Nanobody mutations against a Serratia DUF1330 protein

The target is a DUF1330 domain-containing protein from Serratia.

Target sequence: MTAYVIFIREKTLDQSEMDIYAEKITSTLPNVPIQMLSAYSRLEVFEGETPEGVVLFSFPTLEDAKVWYYSEAYQSVVKHRHAGATYRGFVVEGVT

Starting nanobody, numbered sequentially along the chain: EVQLVESGGGLVQAGGSLRLSCVASGINIDDHGMAWYRQPPGNERDWVATITPQGTNYADSVKGRFTVSRDNAKNTLYLQMNSLEPEDTATYYCWDDMHLIWGQGTLVTVSS

The two are predicted to dock like this:
Amino acid sequence: MTAYVIFIREKTLDQSEMDIYAEKITSTLPNVPIQMLSAYSRLEVFEGETPEGVVLFSFPTLEDAKVWYYSEAYQSVVKHRHAGATYRGFVVEGVT
Amino acid sequence: EVQLVESGGGLVQAGGSLRLSCVASGINIDDHGMAWYRQPPGNERDWVATITPQGTNYADSVKGRFTVSRDNAKNTLYLQMNSLEPEDTATYYCWDDMHLIWGQGTLVTVSS
């Protein structure tokens, strides 16, 4: 089943940490079966607070998403994203 | 082939202006976040400006002097840089949030 990862950027706290994350994130992607679906694209709020932006991407399976997220490569970089901005992040399994 | 190619860098005197271009190939850039970054010699890469469908945002150090824009018909991102200072000397990079790619960079040197 396709897995969908959603990162909701709520509030930037430290832009210099986000800069480090942006510089380093590309190194986590070689041989990762990630498909970007939306990246700070137009959004309309139906309910709740307006986020700064949303990133949506998919993997062929839930296990693929977890392998990437918990990989040494990503985990060495994710601390900069966590220091740089508050997010809500989760993965959901699709039906197909 | 998917790529971002920056151009328009060069040597300019303090107080001068330059316009940088980032031409995208094999992808569209008009429906998601794009950004300019810069890397001063011997330093880390710093965010300069972001453009999304919702608007633009700038680093404090460049507000009022730099303007990011895009021309969707030409699939090109621009950075208009006015009132340049020696501290603006850097290699400038285009970044695509959707495709997670960097351009090769274009060097801007601001002389006093």

Every structure and binding effect described here is predicted by computation, not measured.

The first design makes N57K in the binder's CDR2 and M98F in its CDR3. The starting nanobody has no reliable placement on the target, so neither old residue has assignable contacts. The design is a far better predicted binder and becomes the current lead. Lys57 forms a salt bridge with target Glu52, and Phe98 lies against the target strand of Met36, Leu37, Ser38 and Ala39. A charge pair and a broad aromatic contact probably anchor the two loops, though their shares cannot be separated.

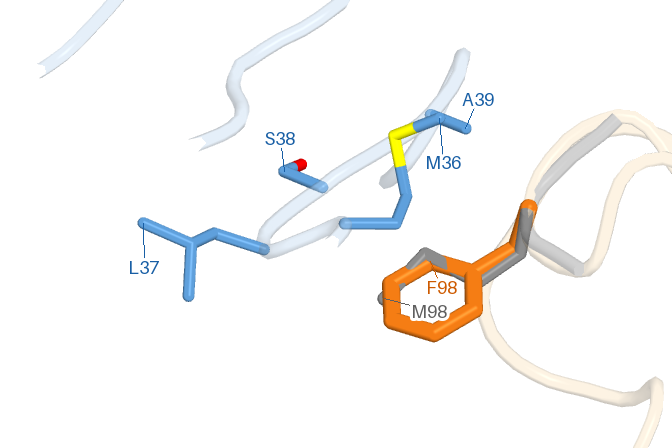
M98F beside target Met36, Leu37, Ser38 and Ala39, with the old side chain gray, the new one orange and target residues blue. Only one of the repeated predictions is pictured each time, with dashes for its possible hydrogen bonds; some don't hold up in repeat predictions, and the text doesn't count them.

The next design adds D31E and Q54Y. Binder Asp31 has a backbone hydrogen bond with target Ser41, while Gln54 bonds to that serine's backbone and rests on target Arg42 and Leu43. The prediction is about level, and the current lead stays. Glu31 keeps the bond, and Tyr54 contacts target Ser41 and Leu43 and bonds to the backbone of Glu52. This may be an even exchange of contacts, or the mutations may offset each other.

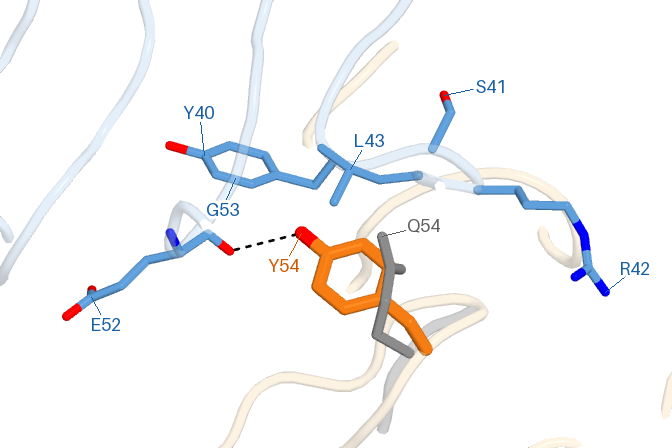
Q54Y with target Tyr40 through Leu43, Glu52 and Gly53.

T52L and K57V replace a threonine that grazes target Tyr40 and the lysine paired with target Glu52. This design scores far below the current lead and cannot be placed reliably. Valine cannot form the salt bridge, a likely cost, although the larger leucine may also interfere.

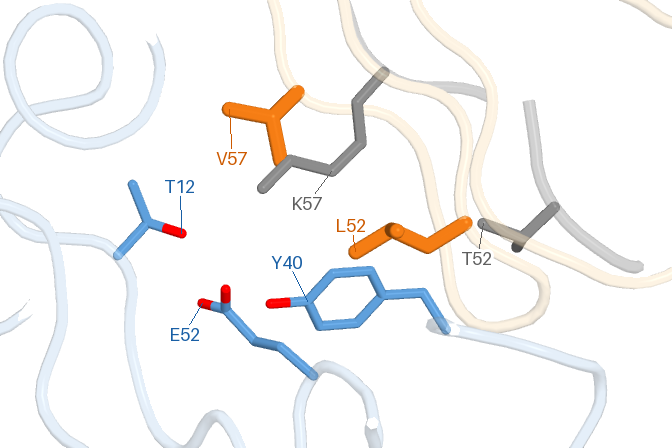
T52L and K57V with target Thr12, Tyr40 and Glu52.

P53I and D97N change a proline lying against target Ser41 and Arg42 and an aspartate touching target Tyr40. The pair comes out far behind in the prediction, with no dependable binding arrangement. Proline restricts the backbone, so its removal may loosen CDR2.

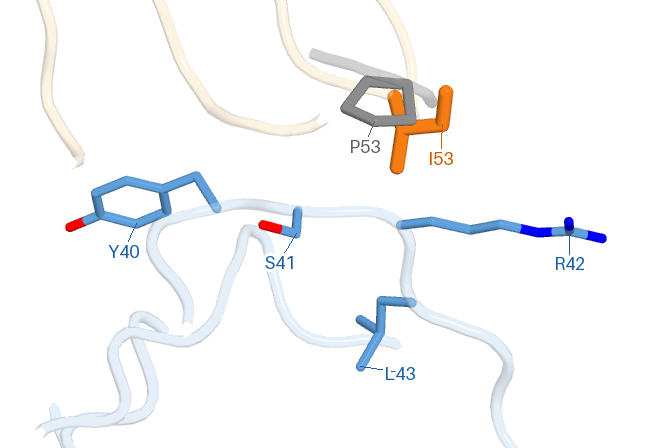
P53I with target Tyr40 through Leu43.

Q54M and D97Y alter the glutamine bonded to the backbone of target Ser41 and the aspartate against target Tyr40. The result is a better predicted binder, and both mutations enter the current lead. Met54 gives up the hydrogen bond but stays on target Arg42 and Leu43, and Tyr97 meets Tyr40. An aromatic ring plausibly suits that neighbor better than a charged carboxylate, and methionine may suit the nonpolar Leu43.

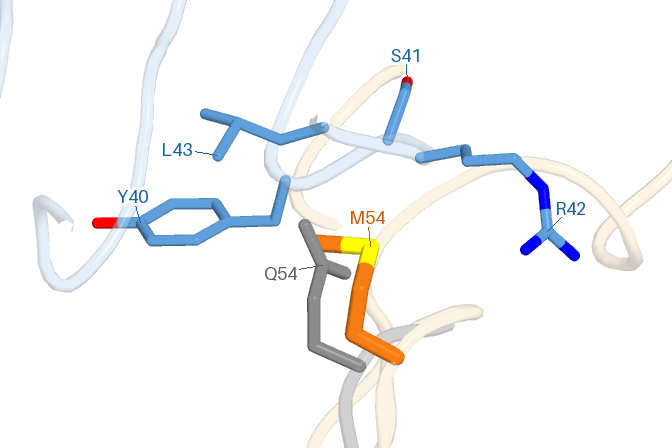
Q54M with target Tyr40 through Leu43.

I29V and M54Y follow. Binder Ile29, in CDR1, has no persistent target contact, and Met54 rests on target Arg42 and Leu43. The design scores above the current lead and replaces it. Val29 also lacks a lasting contact, whereas Tyr54 spreads over target Tyr40, Ser41 and Leu43 and hydrogen-bonds to the backbone of Glu52. In the binder framework, Arg45 gains a salt bridge with target Glu23, and Trp95 loses contact with target Ile25. Tyrosine's ring and hydroxyl offer the likelier explanation, but an indirect effect of Val29 remains possible.

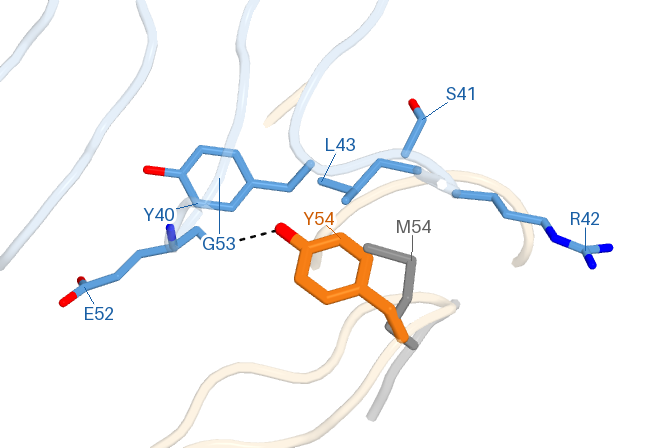
M54Y with target Tyr40 through Leu43, Glu52 and Gly53.

D31E and Y54Q change the aspartate bonded to target Ser41 and the tyrosine that reaches target Glu52. This is a poorer predicted binder than the current lead. Glu31 only brushes Ser41, and Gln54 bonds to the backbones of target Ser41 and Leu43 while touching Arg42 and Leu43. Those bonds apparently do not make up for losing the ring, the bond at position 31, or both.

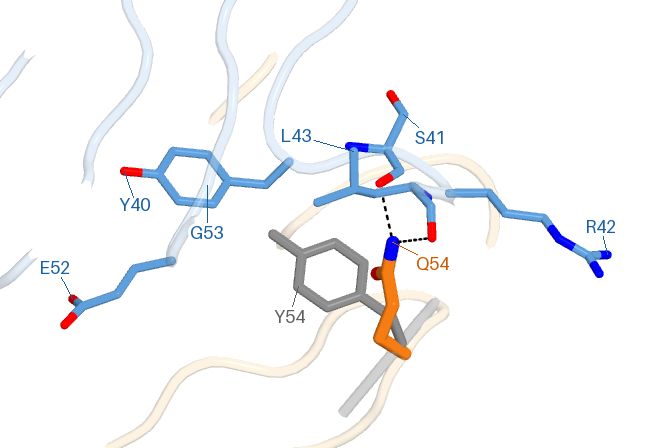
Y54Q with target Tyr40 through Leu43, Glu52 and Gly53.

T52Y and Y54I act on two binder residues that both sit against target Tyr40. The design comes out far behind the current lead in the prediction. Tyr52 makes only glancing contact with target Tyr40 and Glu52, and Ile54 hardly reaches target Leu43. A ring at position 52 seems unable to stand in for one at 54, and isoleucine has no side-chain hydrogen bond to offer.

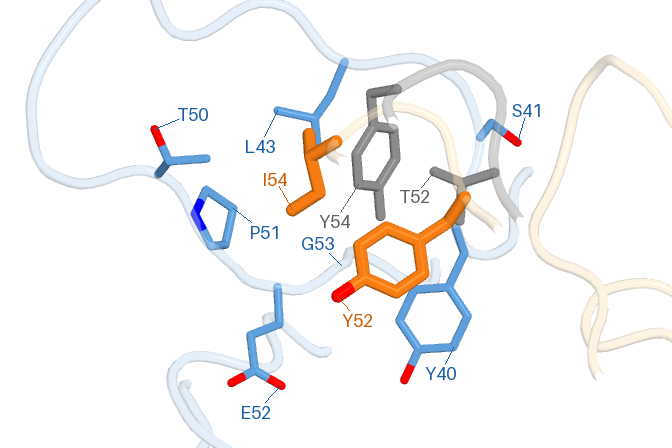
Y54I and T52Y with target Tyr40, Ser41, Leu43 and Thr50 through Gly53.

P53L and L100I replace the proline on target Ser41 and Arg42 and the CDR3 leucine on target Met36. The result is a far poorer predicted binder whose position on the target is uncertain. CDR2 may lose its shape, or isoleucine's branch near the backbone may fit badly beside Met36.

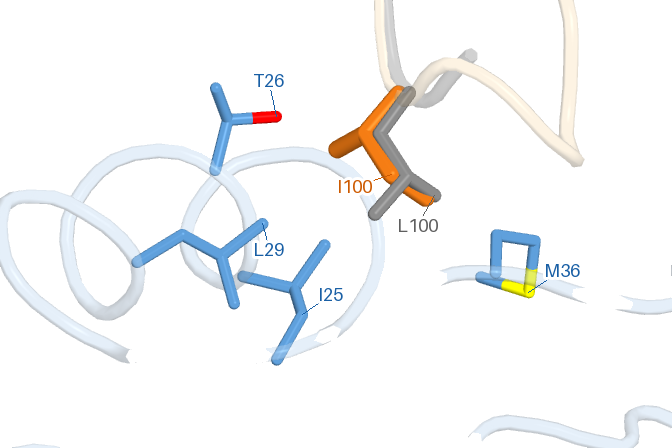
L100I, laid onto the earlier design's pose, with target Ile25, Thr26, Leu29 and Met36.

T52M and Y54W enlarge the threonine against target Tyr40 and the tyrosine bonded to target Glu52. The design scores far below the current lead. Met52 still touches Tyr40, and Trp54 covers target Tyr40 through Leu43, but the bond to the Glu52 backbone is gone. That loss or the added bulk may matter, though the contacts do not fully explain so large a drop.

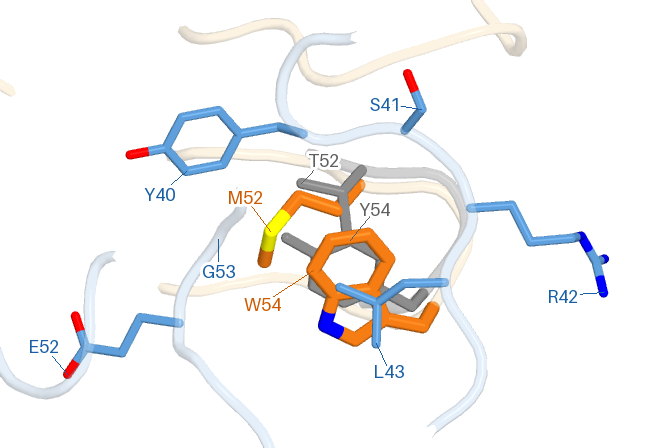
Y54W and T52M with target Tyr40 through Leu43, Glu52 and Gly53.

P53I is next paired with K57Y, changing the proline beside target Ser41 and Arg42 and the lysine bridged to target Glu52. In the prediction this falls far behind, and no trustworthy complex emerges. Tyrosine lacks lysine's positive charge, so the design probably loses both a charge pair and a restraint on the loop.

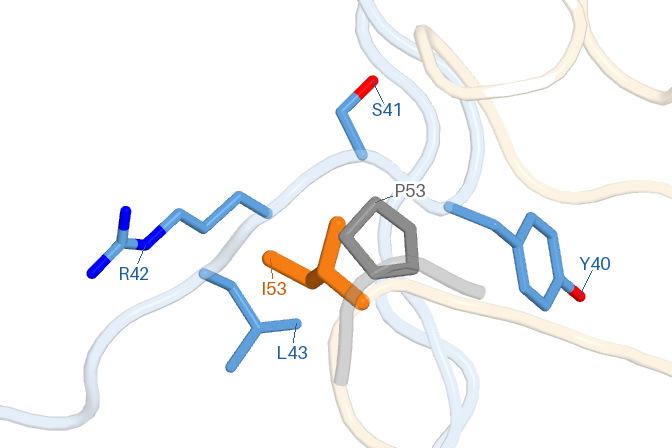
P53I, laid onto the earlier design's pose, with target Tyr40 through Leu43.

F98L and L100H alter CDR3, where Phe98 spans target Met36 through Ala39 and Leu100 touches Met36. The design scores below the current lead. Leu98 keeps target Met36, Ser38 and Ala39 but loses Leu37, while His100 contacts target Leu29 and Met36 and has a backbone hydrogen bond with Thr26. Reduced coverage of the strand may outweigh these additions, or histidine may be too polar for its neighbors.

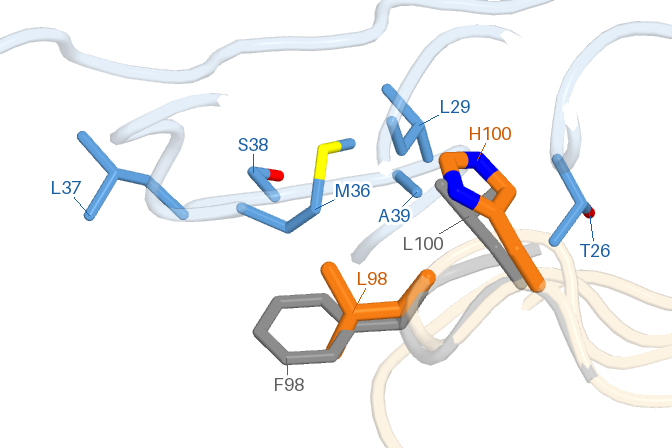
F98L and L100H with target Thr26, Leu29 and Met36 through Ala39.

Y54V and F98Q exchange the ring on target Tyr40, Ser41 and Leu43 and the ring along target Met36 through Ala39. A far poorer predicted binder results, without a credible placement. Valine is short and glutamine is polar, so neither is likely to reproduce a broad aromatic contact.

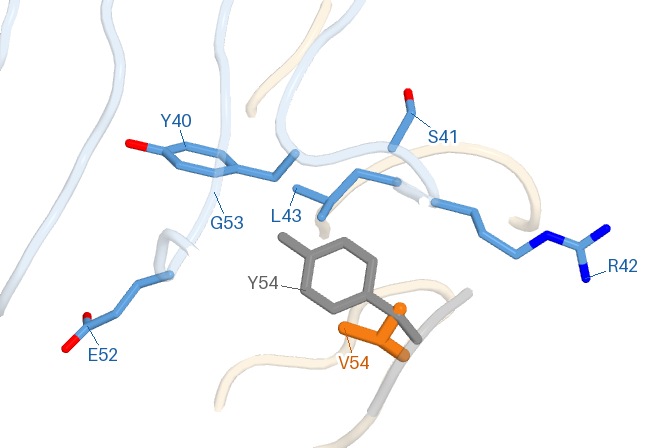
Y54V with target Tyr40 through Leu43, Glu52 and Gly53.

H32Y changes a CDR1 histidine that lightly touches target Ala39, Tyr40 and Ser41, and K57N returns the partner of target Glu52 to asparagine. The design comes out far behind in the prediction, its binding mode unresolved. This fits a need for the salt bridge, though tyrosine could also crowd CDR1.

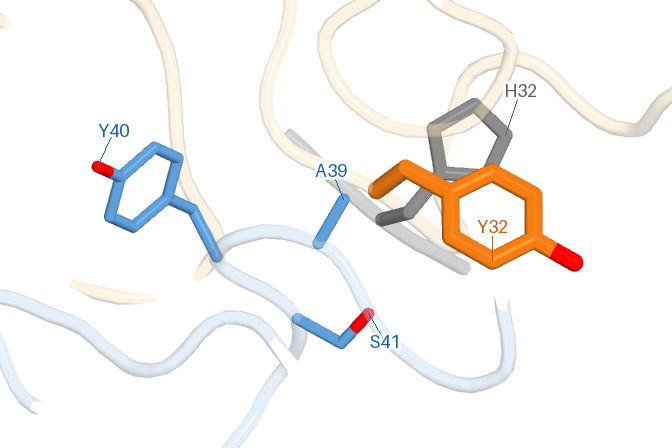
H32Y with target Ala39, Tyr40 and Ser41.

Y54F and Y97F each remove a hydroxyl from a binder tyrosine touching target Tyr40, with Tyr54 also bonded to target Glu52. The design scores far below the current lead and has no reliable placement. Since both rings remain, at least one hydroxyl appears important, and the bond to the Glu52 backbone makes that of Tyr54 the clearer candidate.

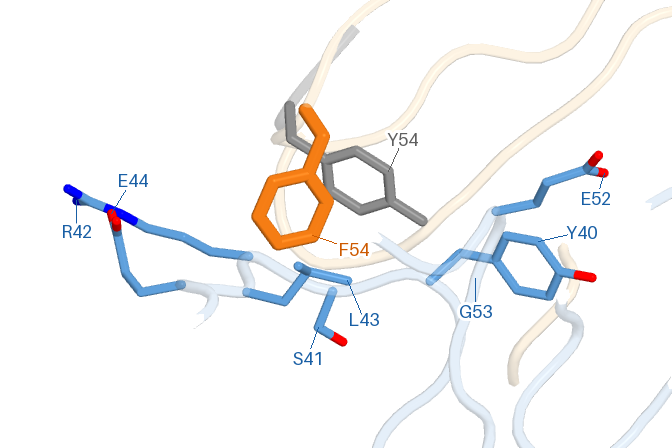
Y54F, laid onto the earlier design's pose, with target Tyr40 through Glu44, Glu52 and Gly53.

H32M and G33L alter CDR1, where His32 skims target Ala39 through Ser41 and Gly33 hydrogen-bonds, backbone to backbone, with Ala39 and Tyr40. This is a far poorer predicted binder, and its contacts cannot be assigned. Glycine lets backbones approach closely, and a leucine side chain may force them apart.

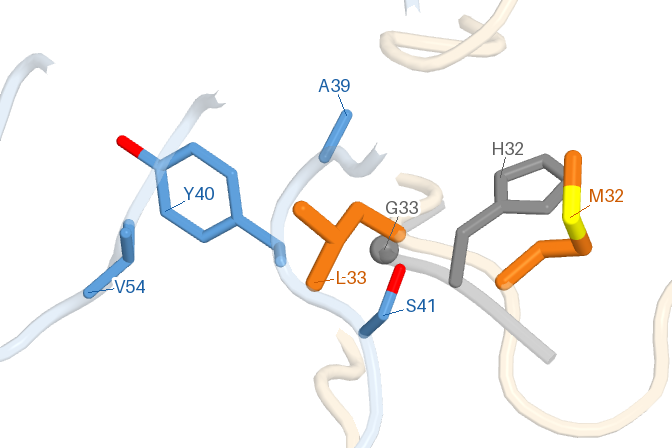
G33L and H32M, laid onto the earlier design's pose, with target Ala39, Tyr40, Ser41 and Val54.

T52M and P53N replace the threonine on target Tyr40 and the proline on target Ser41 and Arg42. The prediction puts the design far behind the current lead and leaves its orientation in doubt. A longer side chain next to a freer backbone may distort CDR2.

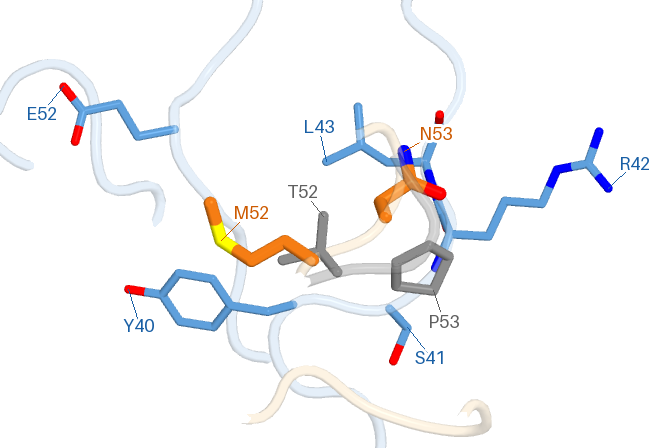
P53N and T52M, laid onto the earlier design's pose, with target Tyr40 through Leu43 and Glu52.

Y97K and L100I change the CDR3 residues resting on target Tyr40 and Met36, respectively. The design scores far below the current lead, with no convincing fit to the target. Lysine puts a flexible, charged chain where two rings met, a plausible penalty, but Ile100 appears in another large drop and may contribute here too.

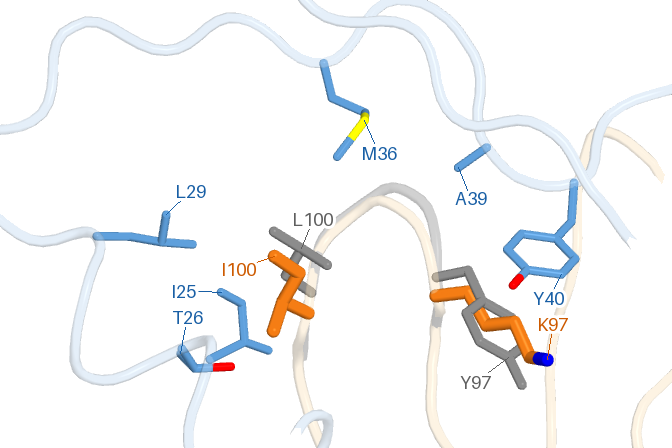
L100I and Y97K, laid onto the earlier design's pose, with target Ile25, Thr26, Leu29, Met36, Ala39 and Tyr40.

The best design overall is the current lead, carrying I29V, Q54Y, N57K, D97Y and M98F relative to the start. It is a far better predicted binder than the starting nanobody, and its interface is modelled with confidence.

Final sequence: EVQLVESGGGLVQAGGSLRLSCVASGINVDDHGMAWYRQPPGNERDWVATITPYGTKYADSVKGRFTVSRDNAKNTLYLQMNSLEPEDTATYYCWDYFHLIWGQGTLVTVSS

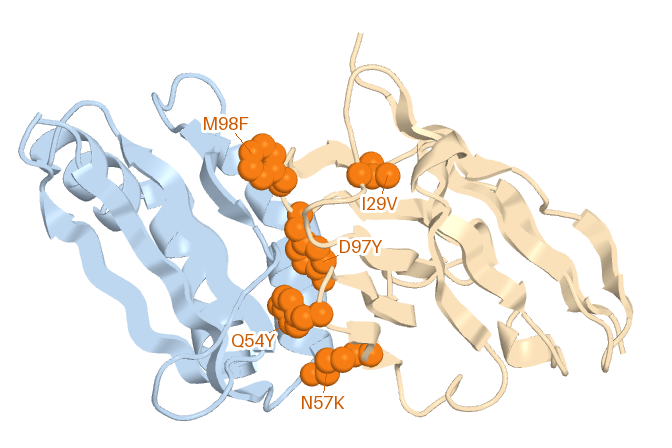
The whole final complex, with the target pale blue, the binder pale orange and side chains that differ from the start as orange spheres.

The predictions favor a binder that covers target Met36 through Leu43 and engages Glu52 through both side chain and backbone. In CDR3, that means aromatic Phe98 along the strand, Tyr97 against target Tyr40 and nonpolar Leu100 on target Met36. In CDR2, it means small Thr52, rigid Pro53, a tyrosine at 54 supplying ring and hydroxyl, and positive Lys57. In CDR1, Asp31 and Gly33 provide backbone hydrogen bonds.

The binder framework meets the target's helical residues, with Tyr37 on Asp19, Trp47 on Gln15 and Asp19, Trp102 on Ala22, and Arg45 paired with Glu23. Binder Asp46 sits near the like-charged target Asp19, a possible but untested liability.

The predictions disfavor designs that add bulk at binder positions 33 or 52, replace Pro53 or Leu100, remove the charge at 57, or give up Tyr54, Tyr97 or Phe98. Because the mutations come in pairs, each of these single-position preferences is an inference.